The target, a DUF4174 domain-containing protein from Vibrio, has this sequence: MSRILLLLLCLLPLKGHSFPNSGYAWSHRSIIYFSPQRDEYVERFLLEALMNECDLKKRDIVTLVITEDGDSEPPWVKEHFDLGVLFNLFQIHSQQHTAVLIDKDGQEKLRWGKKTNWQTLKQVIDNTDLGKQEKKRRKDPCSI

The starting binder is an antibody Fv: VH: EVQLVESGGGLVQPGGSLRLSCAASGFTFSDSVLSWVRQAPGKGLEWVSLITDRSRPYYADSVKGRFIISRDNSKNTLYLQMNSLRAEDTAVYYCARLSSNAIKDVWGQGTTVTVSS VL: DIQLTQSPSFLSASVGDRVTITCRASQGEPNVLAWYQQKPGKAPKLLIYGASSLASGVPSRFSGSGSGTEFKLTISSLQPEDFATYYCQQLSDGLRFTFGQGTRLEIK

In silico complex, binder last:
Amino acid sequence: MSRILLLLLCLLPLKGHSFPNSGYAWSHRSIIYFSPQRDEYVERFLLEALMNECDLKKRDIVTLVITEDGDSEPPWVKEHFDLGVLFNLFQIHSQQHTAVLIDKDGQEKLRWGKKTNWQTLKQVIDNTDLGKQEKKRRKDPCSI
Amino acid sequence: EVQLVESGGGLVQPGGSLRLSCAASGFTFSDSVLSWVRQAPGKGLEWVSLITDRSRPYYADSVKGRFIISRDNSKNTLYLQMNSLRAEDTAVYYCARLSSNAIKDVWGQGTTVTVSS
Amino acid sequence: DIQLTQSPSFLSASVGDRVTITCRASQGEPNVLAWYQQKPGKAPKLLIYGASSLASGVPSRFSGSGSGTEFKLTISSLQPEDFATYYCQQLSDGLRFTFGQGTRLEIK
């Protein structure tokens, strides 16, 4: 589901934070976590994302990790993209942990460092016009 | 039915070893993050160890170097190899599935480990 | 190392009361905090994840709030089945989960 949508997003150019022809990609948001290597901060981000999975799913958020030393999570990202180009595209400083939130309109809405504030991230999304509309219509996708 | 069932608890001498198993059913085991949590008699919960869906292990400081968490996805089974056991390891040991694609956590009934001379 | 301290450690209240349990982290600004309920002789049950999100099947009288180093679990109208011990849990530095010491709630 979200991995299929992530695949569709990754078929679209990531250069434009506003791509007018990416109507399918607007079905979800992306967090891209850039790191020098797969270290304890990456592992913390992945664990935290898993623990917030329901709130991420409610907001159609998918997560990517991309490392300067050539790794990615999920692994298909490094198989289909030049990761160095992605670092340049998002203007990520070498040897730093930087994460970005890309909204459904393709625009970067938030940028932060090593530690993710999940409450702030949810508030940023929920306070957009689209996020407010989605919150009113939201069903609980995390019922078993 | 989603279930986790622990086994392998028992009485063991200090310095001894014991291997706990946790059999899973009713969900996709290979996609799950799994944890061991223990509770000493009359005490609170203590996190012990976690293993991710990519088989990366994490440990509490109190057990690091003595306990080894592992998983066998072909058998839908989580393991905890406990070595160099101490009296303070006496507890009920629970296995639990942390959220992967579901909100409701899943816990086993627990298995009792007693470390006594 | 990060420790979670719950207050109060013991609480007695009447059905219908509003009850608040506080969890304080000794340091750091954790964003990943969960609340668990445990009844005697039973395994724990998740109530709240992500500090404020209600787990599936948990009654709406339960809520979580807070940020930084201080978090609260609130039961808006206490019911007889809410007799239990409550634990907070967070991801600490060093990729370790930590539980609070617990709050035992008794209902009169």
């Amino acid at each position: 589901m979200s991995r299929i949508l992530l695949l569709l997003l990754c078929l679209l150019p990531l250069k434009g934070h506003s791509f007018p022809n990416s109507g399918y990609a607007w079905s979800h948001r992306s967090i891209i976590y850039f790191s020098p290597q797969r270290d304890e901060y990456v592992e913390r981000f992945l664990l935290e994302a898993l623990m917030n999975e329901c709130d991420l799913k409610k907001r159609d958020i998918v997560t990517l990790v991309i490392t300067e030393d050539g790794d990615s999570e999920p692994p298909w990202v490094k198989e289909h993209f030049d990761l160095g180009v992605l670092f340049n595209l998002f203007q990520i400083h070498s040897q730093q942990h930087t994460a970005v939130l890309i909204d459904k309109d393709g625009q970067e809405k938030l940028r932060w460092g090593k530690k993710t504030n999940w409450q702030t991230l949810k508030q940023v999304i929920d306070n957009t016009d689209l996020g407010k509309q989605e919150k009113k219509r939201r069903k609980d996708p995390c019922s078993i | 039915e989603v279930q986790l069932v622990e086994s392998g608890g028992g009485l063991v001498q200090p310095g001894g070893s014991l291997r706990l198993s946790c059999a899973a059913s009713g969900f996709t085991f290979s996609d799950s993050v799994l944890s061991w949590v223990r509770q000493a008699p009359g005490k609170g919960l203590e996190w012990v160890s976690l293993i991710t869906d990519r088989s990366r292990p994490y440990y509490a400081d109190s057990v690091k170097g003595r306990f080894i968490i592992s998983r066998d996805n072909s058998k839908n089974t989580l393991y905890l190899q406990m070595n160099s056991l101490r009296a303070e390891d006496t507890a009920v040991y629970y296995c639990a599935r942390l959220s992967s694609n579901a909100i409701k956590d899943v816990w086993g009934q627990g298995t009792t480990v007693t470390v006594s001379s | 190392d990060i420790q979670l301290t719950q207050s109060p450690s013991f609480l007695s209240a009447s059905v219908g009361d509003r009850v608040t349990i506080t969890c304080r982290a000794s340091q750091g600004e954790p964003n990943v905090l969960a609340w668990y309920q445990q009844k005697p002789g039973k395994a724990p049950k998740l109530l709240i994840y992500g500090a404020s999100s209600l787990a599936s099947g948990v009654p709406s009288r339960f809520s979580g709030s807070g940020s930084g180093t201080e978090f609260k679990l609130t039961i808006s109208s206490l019911q007889p089945e809410d007799f239990a011990t409550y634990y907070c849990q967070q991801l600490s530095d060093g990729l370790r989960f930590t539980f609070g010491q617990g709050t035992r709630l008794e209902i009169k």

The site is a largely helical stretch where Leu47, Leu50 and Met51 offer hydrophobic surface among the charged Glu40, Glu43, Arg44, Glu48, Glu53 and Asp55. Arg38, Glu73 and Lys115 lie nearby. Binder residues carry H: (heavy chain) or L: (light chain), target residues have no prefix, and numbering is sequential along each chain.

All structures and effects on binding are computed, not measured. Each trial modifies the template, meaning the best design so far, and is compared with it.

## Trial 1: H:54, H:99 and L:97

H:Arg54→His + H:Ser99→Gln + L:Phe97→Tyr scores below the template. In the template, H:Arg54 in CDR-H2 forms a salt bridge with Glu73 while lying near the like-charged Arg38. H:Ser99 in CDR-H3 grazes Leu50, and L:Phe97 in CDR-L3 rests against Met51. The variant cannot be placed reliably, but a mostly neutral histidine would probably give up the salt bridge.

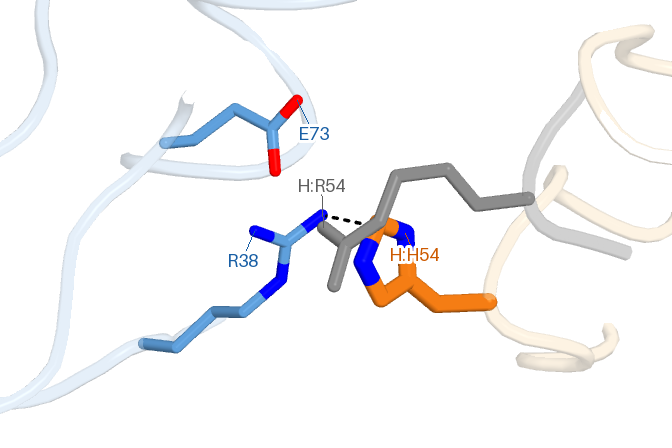
H:Arg54→His is shown with the old side chain in gray, the new one in orange, and target residues Arg38 and Glu73 in blue. Dashes in these pictures mark polar contacts in a single prediction; only those that persist from model to model count as bonds in the text.

## Trial 2: H:58, L:56 and L:93

With H:Tyr58→His + L:Ser56→Leu + L:Asp93→Tyr, predicted affinity decreases. Beforehand, H:Tyr58 in CDR-H2 hydrogen-bonds to Glu43, L:Ser56 in CDR-L2 brushes Cys142, and L:Asp93 in CDR-L3 pairs with both Arg44 and Lys115. The new contacts are uncertain. Removing the charge behind those salt bridges is one plausible cost among the three changes.

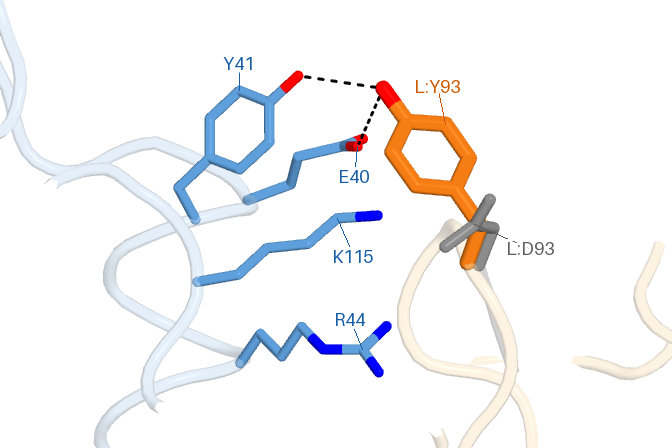
L:Asp93→Tyr appears with Glu40, Tyr41, Arg44 and Lys115.

## Trial 3: H:54, L:31 and L:49

H:Arg54→Asn + L:Asn31→Tyr + L:Tyr49→Glu is far inferior by the score. L:Asn31 in CDR-L1 originally skims Thr116 and Asn117, and the framework residue L:Tyr49 skims Met51, Cys54 and Asp55. No dependable binding geometry emerges. Repulsion between the new glutamate and Asp55, crowding by the new tyrosine and loss of the arginine's salt bridge could each contribute.

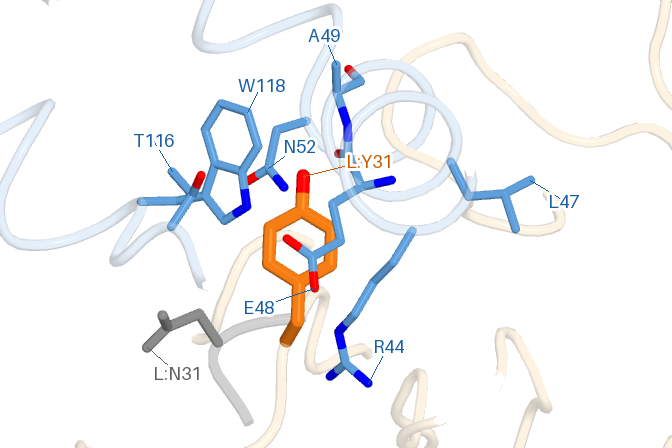
L:Asn31→Tyr is laid onto the template's pose, with Glu48, Asn52, Thr116 and Trp118 among the residues drawn.

## Trial 4: H:52

H:Thr52→Ser makes the modelled interaction weaker. This CDR-H2 threonine has no persistent contact with the target, and the serine variant's placement is unresolved. The change removes only a methyl group, and the contacts do not explain the result.

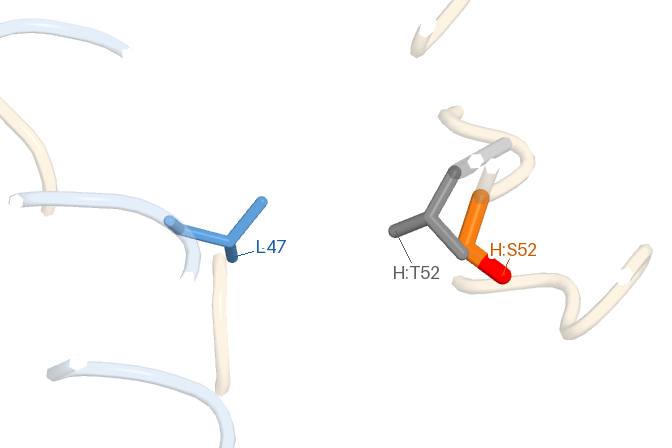
H:Thr52→Ser is overlaid on the template's pose beside Leu47.

## Trial 5: L:93

After L:Asp93→Lys, predicted affinity decreases sharply. The aspartate's salt-bridge partners, Arg44 and Lys115, are both positive, so a lysine would exchange attraction for repulsion. This is an inference, since the variant's pose is uncertain, but here the loss traces to a single position.

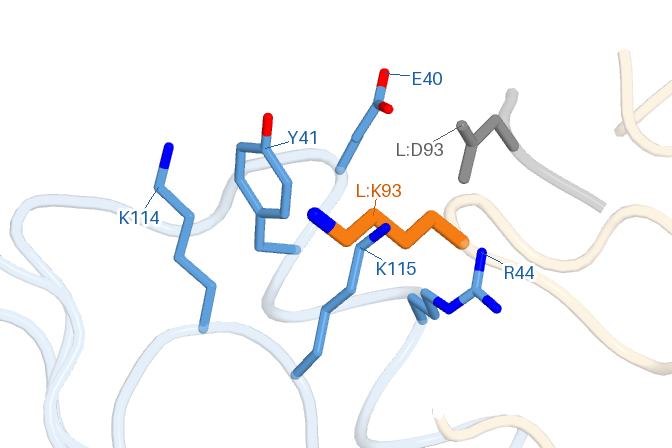
L:Asp93→Lys is superimposed on the template's pose near Arg44, Lys114 and Lys115.

## Trial 6: L:94

L:Gly94→Asn is inferior by the score. The CDR-L3 glycine makes only glancing contact with Glu40, and no trustworthy arrangement is found for the variant. The loop may need glycine's small size or backbone freedom.

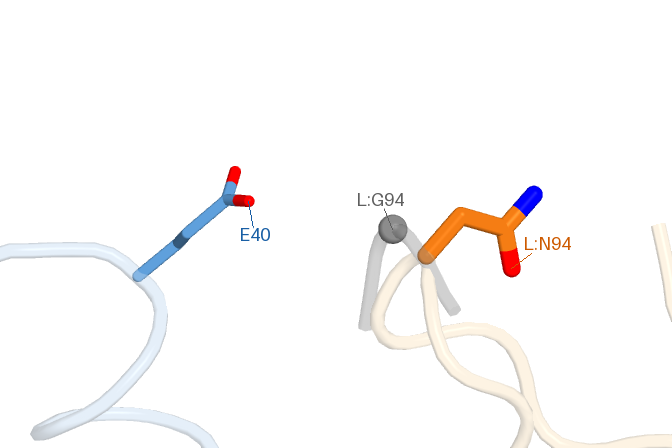
L:Gly94→Asn is shown next to Glu40.

## Trial 7: H:54, H:101 and L:32

H:Arg54→Ser + H:Asn101→Ser + L:Val32→Tyr scores far below the template. H:Asn101 in CDR-H3 only just reaches Glu53, whereas L:Val32 in CDR-L1 sits against Glu48 and Met51. The variant's contacts cannot be assigned. Tyrosine may be too large for the valine's space, and serine cannot replace the salt bridge of H:Arg54.

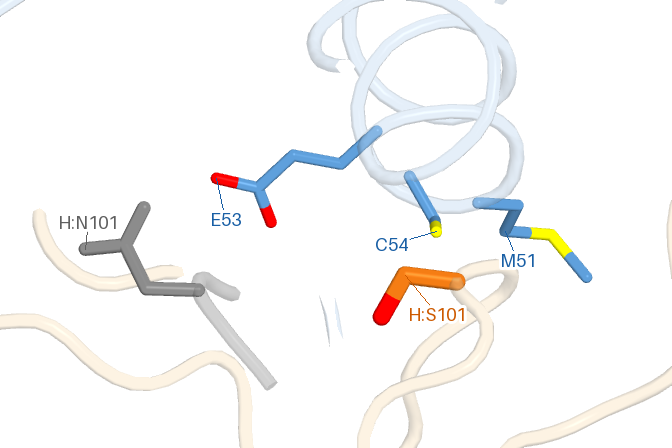
H:Asn101→Ser is laid onto the template's pose with Met51, Glu53 and Cys54.

## Trial 8: H:103, L:50 and L:91

With H:Ile103→Lys + L:Gly50→Glu + L:Leu91→His, the modelled interaction gets much weaker. Neither H:Ile103 in CDR-H3 nor L:Gly50 in CDR-L2 consistently touches the target, but L:Leu91 in CDR-L3 packs against Arg44 and Leu47. The new complex is poorly defined. A polar histidine may spoil that packing, although either added charge could also be responsible.

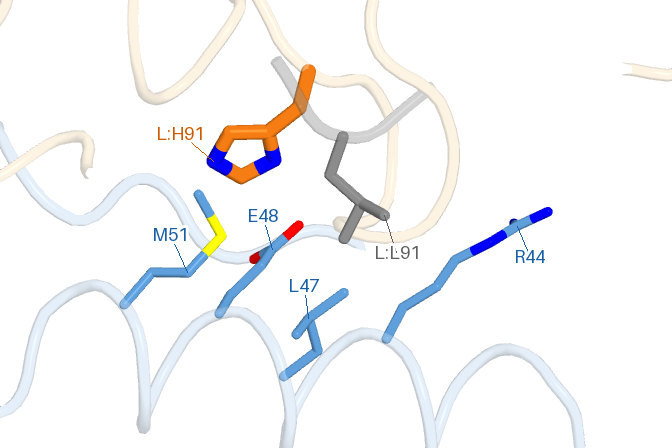
L:Leu91→His appears among Arg44, Leu47, Glu48 and Met51.

## Trial 9: H:54, H:100 and L:32

H:Arg54→Ser + H:Ser100→Asn + L:Val32→Tyr greatly decreases predicted affinity. H:Ser100 in CDR-H3 lightly touches Leu50 and Glu53 in the template, while the variant has no well-supported position. Two changes are shared with trial 7, and the similar outcome casts suspicion on that pair without separating them.

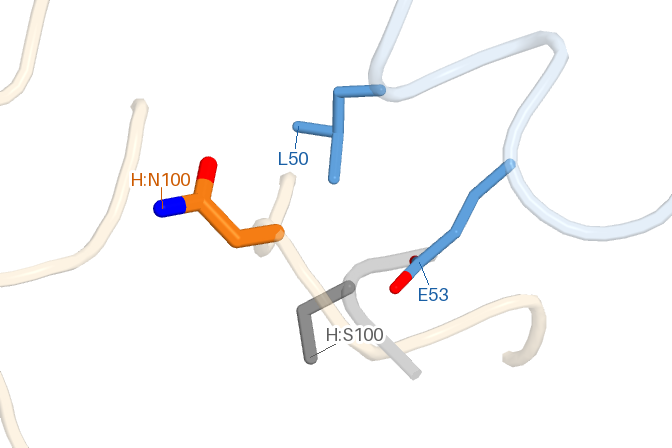
H:Ser100→Asn is shown with Leu50 and Glu53.

## Trial 10: H:103

H:Ile103→Asp scores above the template and is carried forward. Where isoleucine has no lasting contact, aspartate grazes Cys142. Elsewhere, L:Ser56 gains a hydrogen bond to the Cys142 backbone, while H:Asp53 comes near the like-charged Glu73. The aspartate's own contact is so light that the benefit may be indirect, perhaps through a shift in how the loops sit.

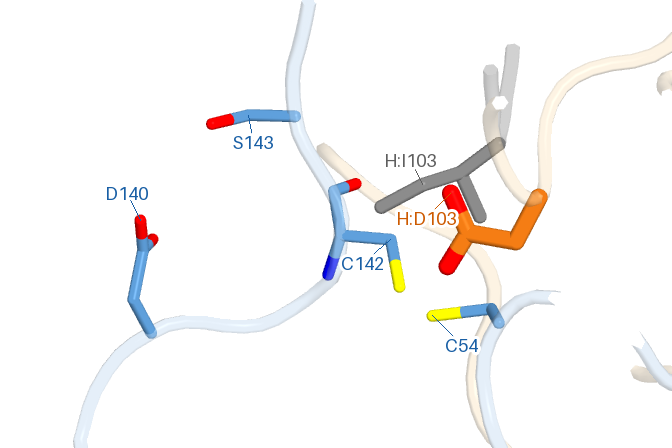
H:Ile103→Asp appears with Cys54, Asp140, Cys142 and Ser143.

## Trial 11: H:53, H:54 and L:94

H:Asp53→Ser + H:Arg54→Ser + L:Gly94→Lys is far inferior by the score. In the current template, H:Arg54 lies against Arg38 and forms salt bridges with Asp71 and Glu73, and the L:Gly94 backbone hydrogen-bonds to Glu40. The variant gives no reliable complex. Losing those interactions may outweigh any relief from removing the CDR-H2 aspartate near Glu73.

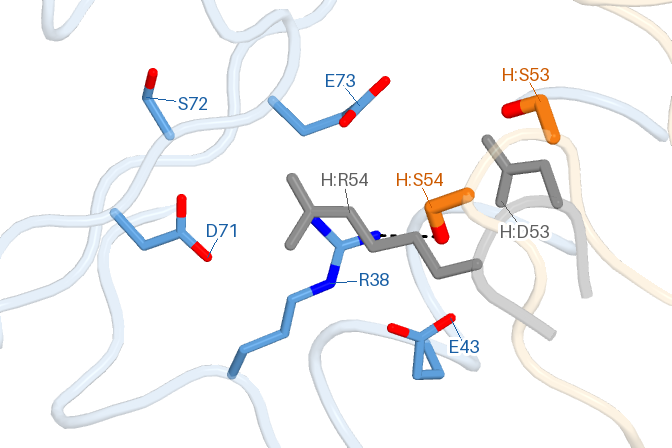
H:Asp53→Ser + H:Arg54→Ser is shown with Arg38, Glu43, Asp71, Ser72 and Glu73.

## Trial 12: H:50

With H:Leu50→Tyr, predicted affinity increases, and the variant becomes the template. At this CDR-H2 position leucine scarcely reaches Leu47, whereas the larger ring packs against it. In CDR-H3, H:Ser100 gains a hydrogen bond to the Met51 backbone, H:Asn101 meets Cys54, and H:Asp103 meets Ile144. These gains appear to offset the loss of salt bridges from L:Glu29 to Arg44 and from L:Asp93 to Arg44 and Lys115.

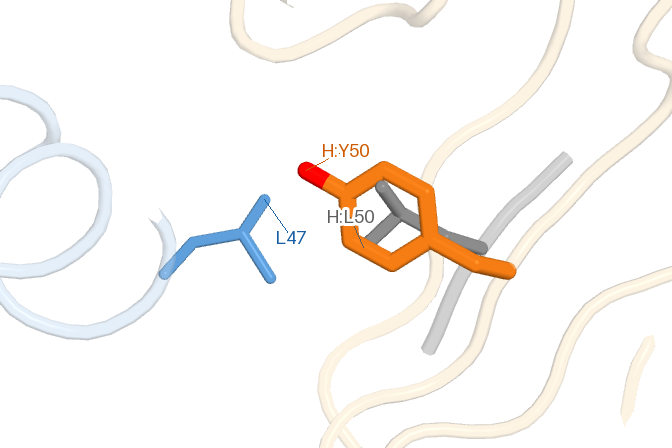
H:Leu50→Tyr is drawn beside Leu47.

## Trial 13: H:33, H:50 and H:52

H:Val33→Phe + H:Tyr50→Leu + H:Thr52→Ser makes the modelled interaction stronger, and all three changes enter the template. In CDR-H1, H:Val33 contacts target Leu50, whereas phenylalanine lies across Glu43, Leu46 and Leu47. The restored H:Leu50 again only brushes Leu47, and H:Ser52 makes a hydrogen bond to Glu43 that threonine lacks.

H:Asp53 gains a salt bridge with Arg38 but approaches Glu43, and H:Arg56 settles against Asp39. Contacts are lost between H:Ser100 and the Leu50 backbone, H:Asp103 and Ile144, and L:Leu91 and Arg44 (packing). Phenylalanine may take over the tyrosine's role at Leu47, though no change is isolated here. Because the serine alone scores lower in trial 4, any benefit from it probably depends on its surroundings.

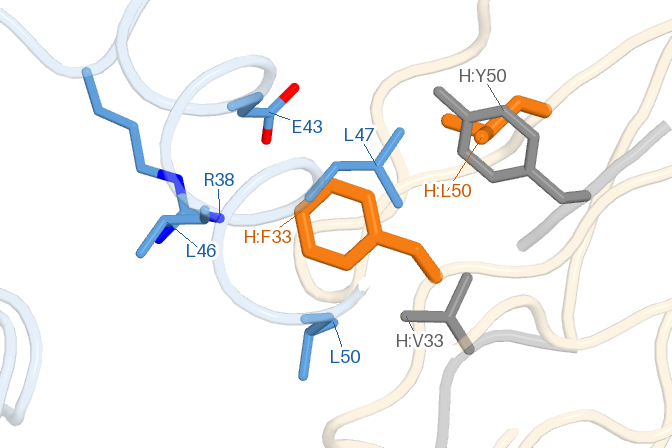
H:Val33→Phe + H:Tyr50→Leu appears with target residues Arg38, Glu43, Leu46, Leu47 and Leu50.

## Trial 14: H:53, H:54 and H:101

H:Asp53→Ser + H:Arg54→Ser + H:Asn101→Ser scores below the template. At H:53, the salt bridge with Arg38 becomes a hydrogen bond. At H:54, a hydrogen bond to Glu43 replaces the Asp71 salt bridge and Arg38 packing. H:Ser101 keeps none of the asparagine's packing against Glu53, Cys54 and Cys142. H:Tyr58 also loses its packing against Glu40 and Glu43, and H:Ser99 its hydrogen bond to Glu53. The serines remove like-charge pairings but seem too small to maintain the interface.

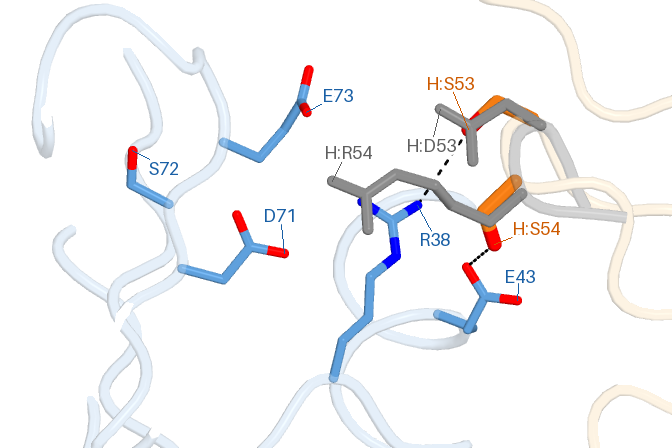
H:Asp53→Ser + H:Arg54→Ser is drawn among Arg38, Glu43, Asp71, Ser72 and Glu73.

## Trial 15: L:53

L:Ser53→Tyr decreases predicted affinity. This CDR-L2 position keeps its hydrogen bond to Asp55 and adds packing against Asp55 and Pro141, while L:Leu91 gains contact with Met51. However, H:Phe33 leaves Leu46, and hydrogen bonds disappear between H:Ser99 and Glu53 and between the H:Ser100 and Leu50 backbones. The ring may shift the Fv at the heavy chain's expense.

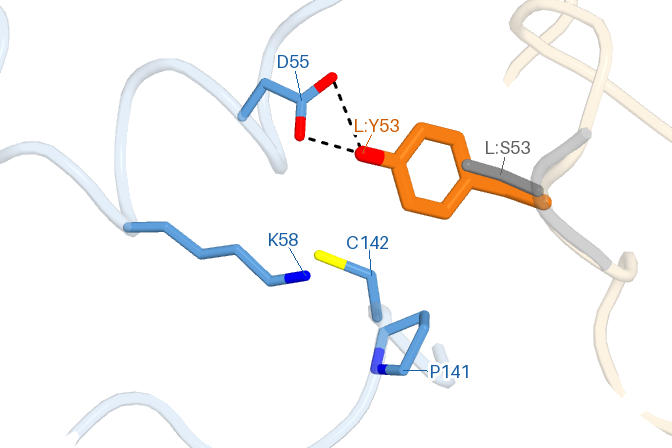
L:Ser53→Tyr is shown with Asp55, Lys58, Pro141 and Cys142, with the old binder laid onto the new pose.

## The best design and what the predictions favor

The design from trial 13 is best overall and scores far above the start, with a confidently predicted interface. Its net changes are H:Val33→Phe + H:Thr52→Ser + H:Ile103→Asp.

Its sequence is: VH: EVQLVESGGGLVQPGGSLRLSCAASGFTFSDSFLSWVRQAPGKGLEWVSLISDRSRPYYADSVKGRFIISRDNSKNTLYLQMNSLRAEDTAVYYCARLSSNADKDVWGQGTTVTVSS VL: DIQLTQSPSFLSASVGDRVTITCRASQGEPNVLAWYQQKPGKAPKLLIYGASSLASGVPSRFSGSGSGTEFKLTISSLQPEDFATYYCQQLSDGLRFTFGQGTRLEIK

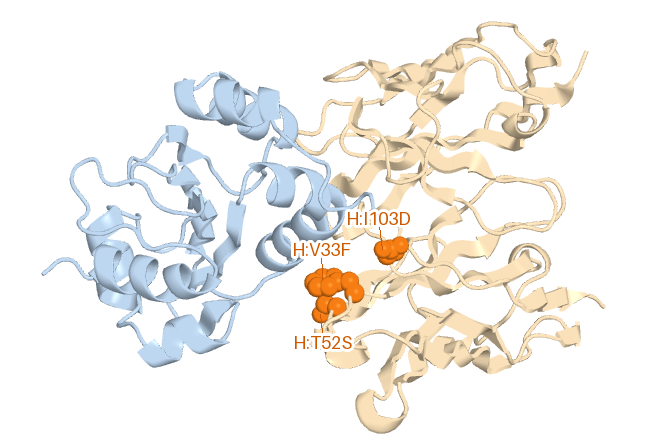
The whole final complex shows the target in pale blue, the binder in pale orange, and side chains that differ from the start as orange spheres.

The predictions favor hydrophobic cover over Leu46, Leu47 and Met51, supplied by H:Phe33, L:Leu91, L:Leu95 and L:Phe97. A heavy-chain aromatic ring reaching Leu47, from either H:33 or H:50, accompanies higher predicted affinity.

Around this core, they favor complementary charges: L:Glu29 and L:Asp93 facing Arg44 and Lys115, H:Asp53 facing Arg38, H:Arg54 facing Asp71, and H:Lys104 facing Glu53. Hydroxyl groups suit the target's acids, with H:Ser52 and H:Tyr58 at Glu43, H:Ser99 at Glu53, and L:Tyr49 and L:Ser53 at Asp55. The polar H:Ser100 and H:Asn101 hold the stretch from Leu50 to Cys54, and aspartate is preferred to isoleucine at H:103.

Single changes argue most strongly against a positive charge at L:93, and also against asparagine in place of L:Gly94 and a bulky ring at L:53. Replacing H:Arg54 or putting tyrosine at L:32 is disfavored too, though only tested in combinations. Overall, the predictions favor added local contact when the rest of the interface does not pay too much for it.